Varying a minibinder against prephenate dehydratase

The binder covers a surface made of a helix, its adjoining loops and several strands on the prephenate dehydratase domain of Mycobacterium marinum prephenate dehydratase. This 68-residue minibinder meets the site mainly with its first helix and fourth strand.

Target sequence: RIAYLGPEGTFTQAALLEIAAAGLVPGHDDGGAQPLPVESTPAALDAVRTGAAEFACVPIENSIDGSLAPTLDSLAIGSPLQVFAETTLDVAFSIVVRPGVGAADVRTLAAFPVAAAQVRQWLTAHLPSVELHPAYSNADAARQVAEGQVDAAVTSPLAAAHWALQSLADGVVDESNARTRFLLIGV

Starting binder: ERTRRAVARLLRLLQRMLGELLREKFPDEPVDVAIVQEPESDGDYYVGIVRVTVGDGIREITLNFKKR

Modelled complex:
Amino acid sequence: RIAYLGPEGTFTQAALLEIAAAGLVPGHDDGGAQPLPVESTPAALDAVRTGAAEFACVPIENSIDGSLAPTLDSLAIGSPLQVFAETTLDVAFSIVVRPGVGAADVRTLAAFPVAAAQVRQWLTAHLPSVELHPAYSNADAARQVAEGQVDAAVTSPLAAAHWALQSLADGVVDESNARTRFLLIGV
Amino acid sequence: ERTRRAVARLLRLLQRMLGELLREKFPDEPVDVAIVQEPESDGDYYVGIVRVTVGDGIREITLNFKKR
Repeated sequence: RIAYLGPEGTFTQAALLEIAAAGLVPGHDDGGAQPLPVESTPAALDAVRTGAAEFACVPIENSIDGSLAPTLDSLAIGSPLQVFAETTLDVAFSIVVRPGVGAADVRTLAAFPVAAAQVRQWLTAHLPSVELHPAYSNADAARQVAEGQVDAAVTSPLAAAHWALQSLADGVVDESNARTRFLLIGV
Repeated sequence: ERTRRAVARLLRLLQRMLGELLREKFPDEPVDVAIVQEPESDGDYYVGIVRVTVGDGIREITLNFKKR
């Protein structure tokens, strides 16, 4: 069991699954992992300390915002923890629609505001007249498309795959150097 | 070798980030963050250690990375 800040479909979950698939989870070389979404990064590390989870996957640094204080606080204070692995993901989004919908048919697009800001140039160039609808997360944006509430979404590749959505574009990010470093932490 | 370099880089990253955070958080305490073990091979793993000292409190953070 590997705790991480939910919900499902986040980049943190993607990092967790990548670490597991690479055989880097101690004692689980076969790539088996059971993700456990929790409500915060401190809660994920607390789950490790209490034994509710064996490991946690947490962000520690991104190239835009730098260090992430909750992870550092937890490593420095409290019962000892170890770092067992790291991975860095390029933060890049997919622009998705329900199967069969073309770009010319898109009038509404859902996005988490942070994601929308990171793909603004692409949207201006390819969907300049689209009506932007806020979403609560990348996963929520994908859900809105799947359920017919909007025509398109900016979302994560993991969330897009969960709903079997069609991609109009993959790997979309205005700043090509946006990366986040994640750590696998345990006792 | 690639794993060894990754551990070495992460040790230095942690040293810098923890030092900055802890000196800001505890301005009236002596703070030291030292790499006390550079990455050394231990079976299928590379192991490195950072020691954090705040006032009289000491703890170590171990990086224990599988060779890949």

All structures and outcomes here are computed rather than measured, so real binding may differ. Each variant is made from the current lead, the best design so far, and compared with it. Residues belong to the binder unless marked as the target's.

1. Might the Leu13→Arg, Leu21→Arg and Arg68→Gln variant be expected to bind more poorly than the start? Result: No; it should bind better. Arg13 and Arg21 form salt bridges with target Glu61 and Asp73, acids that the leucines merely lean against. Gln68 gives up a hydrogen bond to the target's backbone. Charge pairing plausibly explains the gain, though no edit is isolated. This variant becomes the current lead.

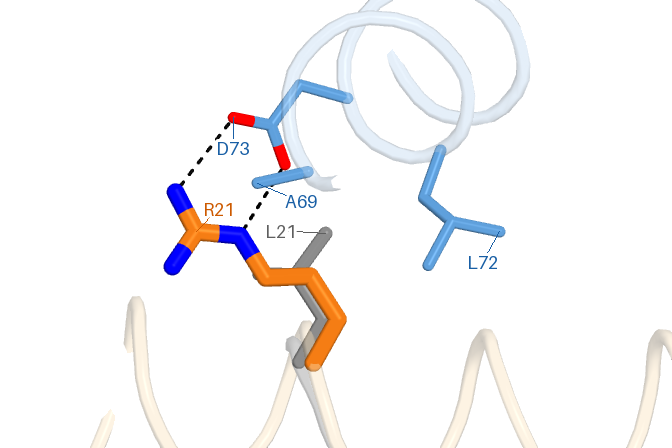
Leu21→Arg, with the old side chain gray, the new one orange, and target Ala69, Leu72 and Asp73 blue. The close-ups each come from a single predicted structure, whose polar contacts are dashed; a bond that most other predictions lack is treated as absent in the text.

2. Can you say whether Leu18→Phe, Lys25→Leu and Ile61→Leu raise binding? Result: They don't; predicted binding is flat. Phe18 reaches beyond target Leu72 to target Leu75 and Ala76, but Leu25 loses the salt bridge to target Asp73. Position 61 shifts from target Leu75 to Val83. Gains and losses may cancel, and the current lead stays.

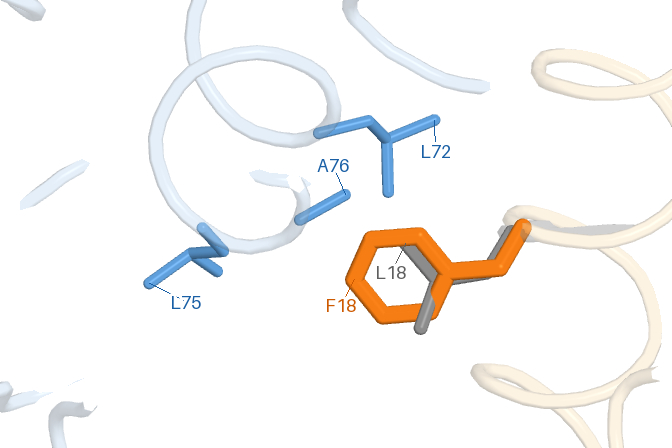
Leu18→Phe beside target Leu72, Leu75 and Ala76.

3. Is the Leu18→Phe, Arg59→Lys and Ile61→Leu variant a stronger or weaker binder than the current lead? Result: Neither; it is modelled as about on par. Phe18 again covers more of the target helix, while Lys59 retains only arginine's hydrogen bond to the backbone of target Gly78. The edits are set aside.

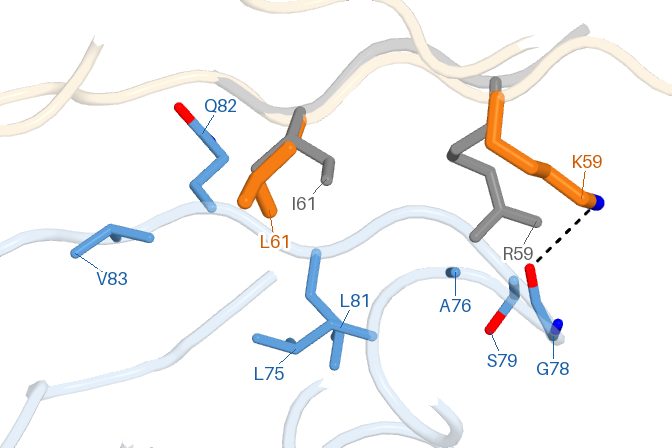
Arg59→Lys and Ile61→Leu near target Leu75, Gly78 and Val83.

4. What do Arg13→Leu, Met17→Leu, Lys25→Leu and Tyr45→Arg do to the strength of the complex? Result: Nothing notable is predicted. Positions 13 and 25 lose their salt bridges, Leu17 reaches less of the target than methionine, and Arg45 only grazes it. The contacts do not explain why these losses cost so little. Nothing carries forward.

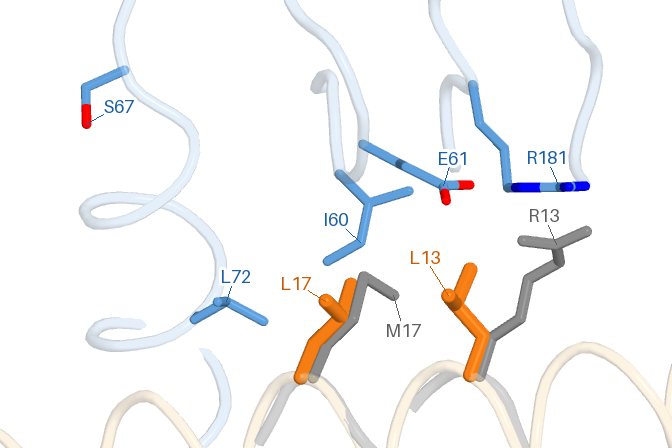
Met17→Leu and Arg13→Leu with target Ile60, Glu61, Leu72 and Arg181.

5. In short, what is the expected effect of Arg2→Pro, Arg13→Leu and Arg59→Lys on binding? Result: Essentially no effect is expected. Position 2 has no lasting target contact, and Lys59 still hydrogen-bonds to the target's backbone. Leu13 forfeits the bridge to target Glu61, but a new one between Arg9 and target Glu86 may compensate. The current lead stands.

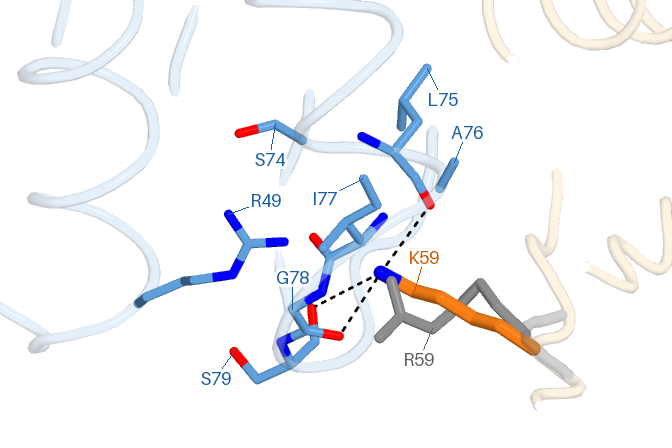
Arg59→Lys near target Arg49, Leu75, Ile77 and Gly78.

6. Might the Arg13→Leu, Met17→Leu, Lys25→Leu and Arg59→Asn variant be expected to bind more poorly? Result: No; binding should be similar. The leucines shed contacts much as in variant 4. Neutral Asn59 hydrogen-bonds to the backbone of target Leu75, Ala76 and Gly78, suggesting that this job needs no positive charge. No edit is kept.

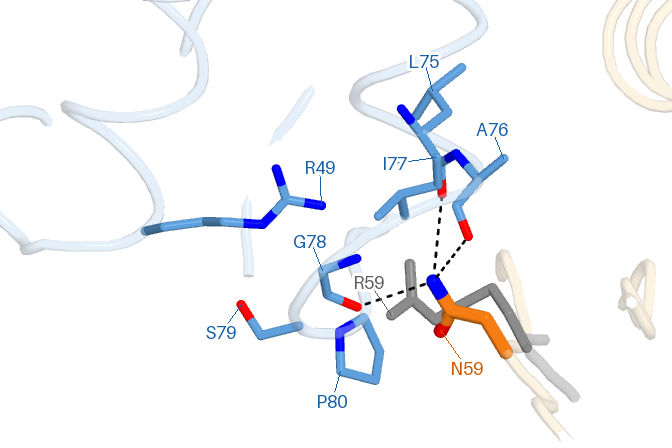
Arg59→Asn beside target Leu75, Ala76 and Gly78.

7. Do Leu18→Phe, Arg59→Lys and Leu63→Val raise binding? Result: They do, slightly, in the prediction. Phe18 spreads across target Leu72, Leu75 and Ala76, Lys59 keeps just the bond to target Gly78, and the smaller Val63 largely withdraws from target Val83. The ring's hydrophobic coverage may help, but it brings no net gain in variants 2 and 3, so credit belongs to the combination. This becomes the current lead.

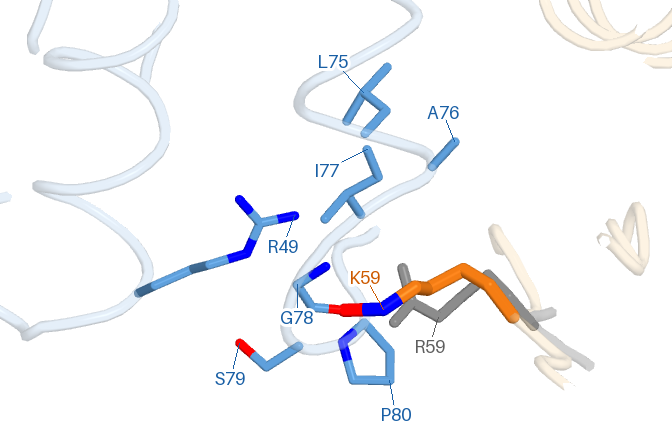
Arg59→Lys with target Leu75, Ala76, Gly78 and Pro80.

8. Is the Arg13→Ser, Leu22→Tyr and Thr62→Tyr variant a stronger or weaker binder than the current lead? Result: Weaker, as modelled. Ser13 hydrogen-bonds to target Arg181 but loses the bridge to target Glu61. Both tyrosines preserve their predecessors' contacts, while Phe18 slips off target Ala76. Since Arg13 is replaced harmlessly in earlier variants, the lost bridge seems an insufficient explanation; serine's small size or the tyrosines' bulk may contribute. The edits are dropped.

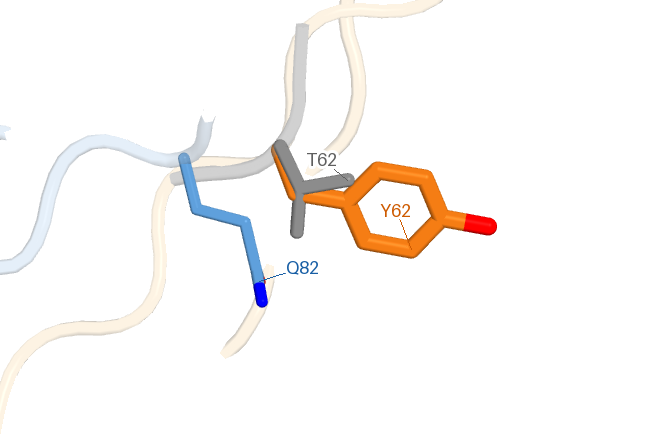
Thr62→Tyr beside target Gln82.

9. What do Ile61→Trp, Thr62→Tyr and Phe65→Lys do to the strength of the complex? Result: They are predicted to weaken it greatly. Phe65 lies along target Val83, Phe84, Ala85 and Glu86, whereas Lys65 offers only a salt bridge to the last. Trp61 presses against target Leu75 and Leu81, Tyr62 maintains the strand pairing, and Phe18 and Leu22 leave target Ala76. Lost aromatic coverage and crowding are both plausible causes. The current lead stays.

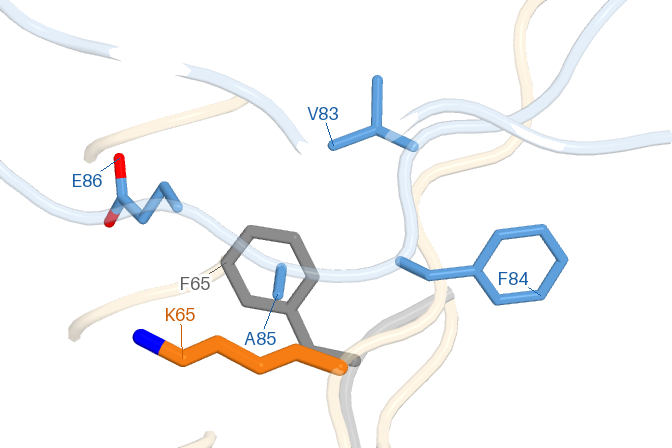
Phe65→Lys with target Val83, Phe84, Ala85 and Glu86.

10. Briefly, how should Phe18→Leu, Tyr45→Arg and Ile61→Leu affect binding? Result: No appreciable change is expected. Leu18 retreats to target Leu72 alone, and Arg45 remains peripheral. Leu61 settles against target Leu81, which also gains a backbone hydrogen bond from Thr62, perhaps offsetting the missing ring. Nothing is retained.

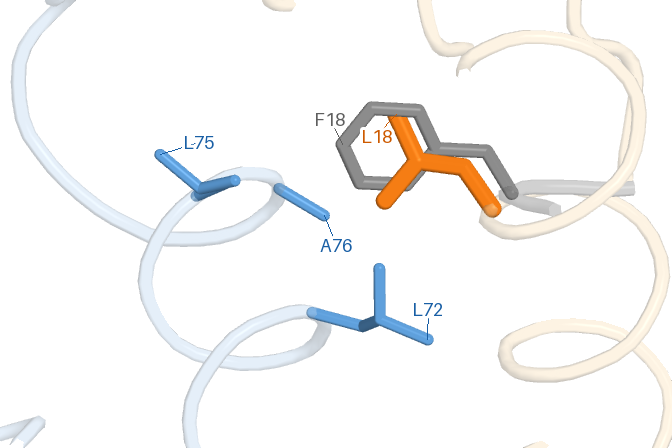
Phe18→Leu near target Leu72, Leu75 and Ala76.

11. Might the Ala6→Arg, Met17→Phe, Lys59→Phe and Glu60→Met variant be expected to bind more poorly? Result: No; similar binding is predicted. Arg6 gains a salt bridge to target Glu86 as Arg16 loses one to target Glu61. Phe17 meets the same residues as methionine, Phe59 trades a hydrogen bond for contact with target Ala76, and position 60 stays marginal. These exchanges appear to balance, and the current lead stands.

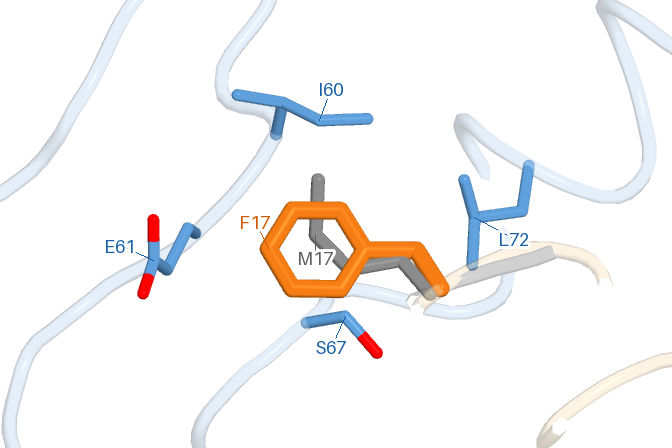
Met17→Phe among target Ile60, Glu61, Ser67 and Leu72.

12. Can you say whether Glu1→Ser, Tyr45→Arg, Val52→Met and Glu60→Asp raise binding? Result: They do, according to the prediction. From the third strand, the longer Met52 reaches target Ala76, which valine does not, while Leu22 relinquishes that contact. The other edited positions touch the target faintly or not at all. Met52 is thus a plausible contributor, though never tested alone. All four edits enter the current lead.

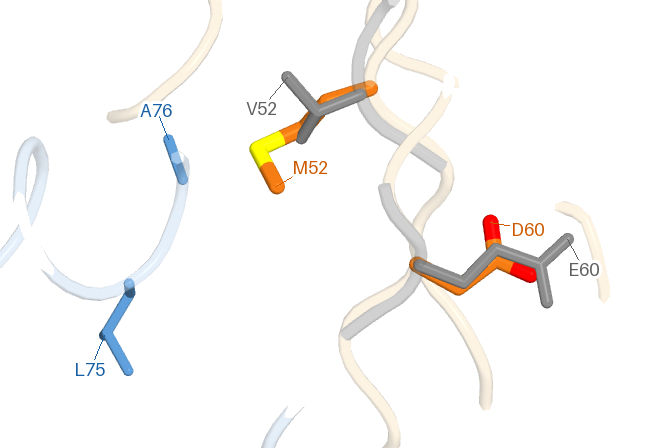
Glu60→Asp and Val52→Met with target Leu75 and Ala76.

13. Is the Ile61→Phe, Val63→Tyr and Gln68→Met variant a stronger or weaker binder than the current lead? Result: Far weaker, as computed. Both rings add contact around target Val83, and Met68 still rests on target Leu24. Along the binder helix, however, Arg13, Arg16 and Met17 lose contacts with target Arg181, Glu61 and Ile60, respectively. Bulk on the strand may push the helix out of place. The edits are discarded.

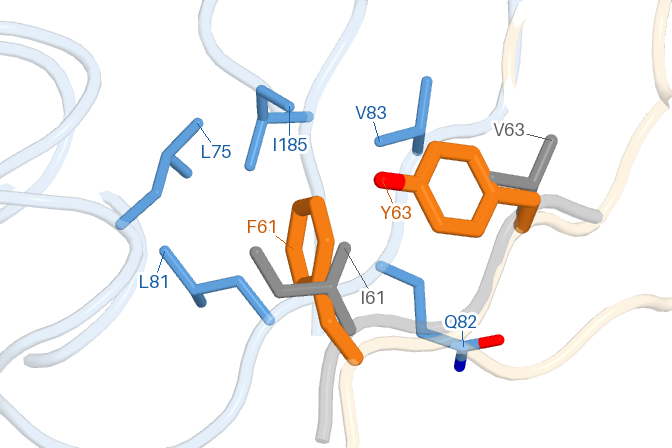
Ile61→Phe and Val63→Tyr near target Leu75, Leu81, Gln82 and Val83.

14. What do Arg13→Leu, Met17→Leu, Met52→Phe and Thr62→Val do to the strength of the complex? Result: Nothing notable, as modelled. The leucines give up contacts, including a bridge to target Glu61, but Leu14 takes over at target Ile60. Phe52 still meets target Ala76, and Val62 keeps the backbone hydrogen bond to target Val83, which needs no side-chain hydroxyl. The current lead is unchanged.

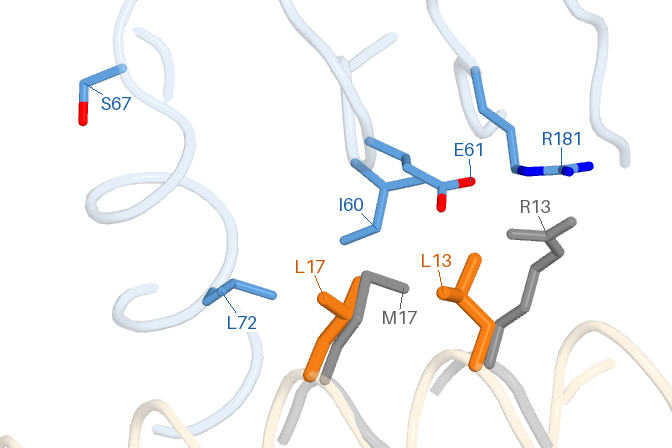
Met17→Leu and Arg13→Leu beside target Ile60, Glu61, Ser67 and Arg181.

15. What is the expected effect of Arg13→Asp, Phe18→Leu, Arg45→Trp and Lys59→His? Result: Binding is expected to stay level. Position 13 lies between target Glu61 and Arg181, so reversing its charge swaps which neighbor attracts and which repels. Leu18 covers less, possibly offset by Trp45 meeting target Pro26 and Arg9 pairing with target Glu86. His59 still bonds to the target's backbone. None of these edits is kept.

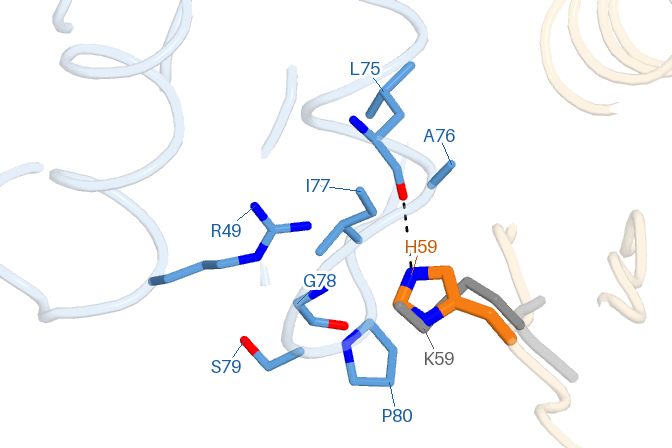
Lys59→His near target Leu75, Ala76, Gly78 and Ser79.

The best design overall is variant 12, which also carries the edits of variants 1 and 7. It is predicted to bind far better than the start, with a confidently modelled interface.

Final binder: SRTRRAVARLLRRLQRMFGERLREKFPDEPVDVAIVQEPESDGDRYVGIVRMTVGDGIKDITVNFKKQ

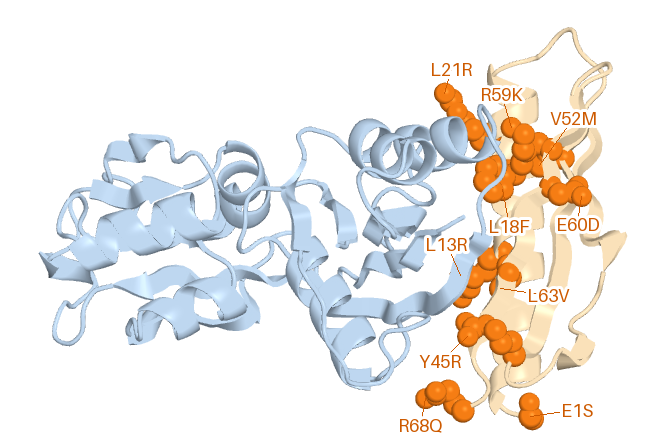
The final complex, with the target pale blue, the binder pale orange and side chains that differ from the start as orange spheres.

The predictions favor a binder helix with a hydrophobic center and charged flanks. Met17 and Phe18 cover the patch around target Leu72, supported by methionine or phenylalanine at 52 reaching target Ala76. Arg13 and Arg16 pair with target Glu61, and Arg21 and Lys25 with target Asp73. In the combinations tried, positions 13, 17, 18 and 25 also accept leucine, and 59 accepts varied side chains.

On the fourth strand, they favor backbone pairing from positions 62 and 64 to target Val83, phenylalanine at 65, and modest aliphatic side chains at 61 and 63. The combination of Ser13, Tyr22 and Tyr62 is best avoided. Above all, the predictions disfavor a large ring at 61 together with either tyrosine at 63 or Tyr62 and Lys65, even though these changes create new contacts.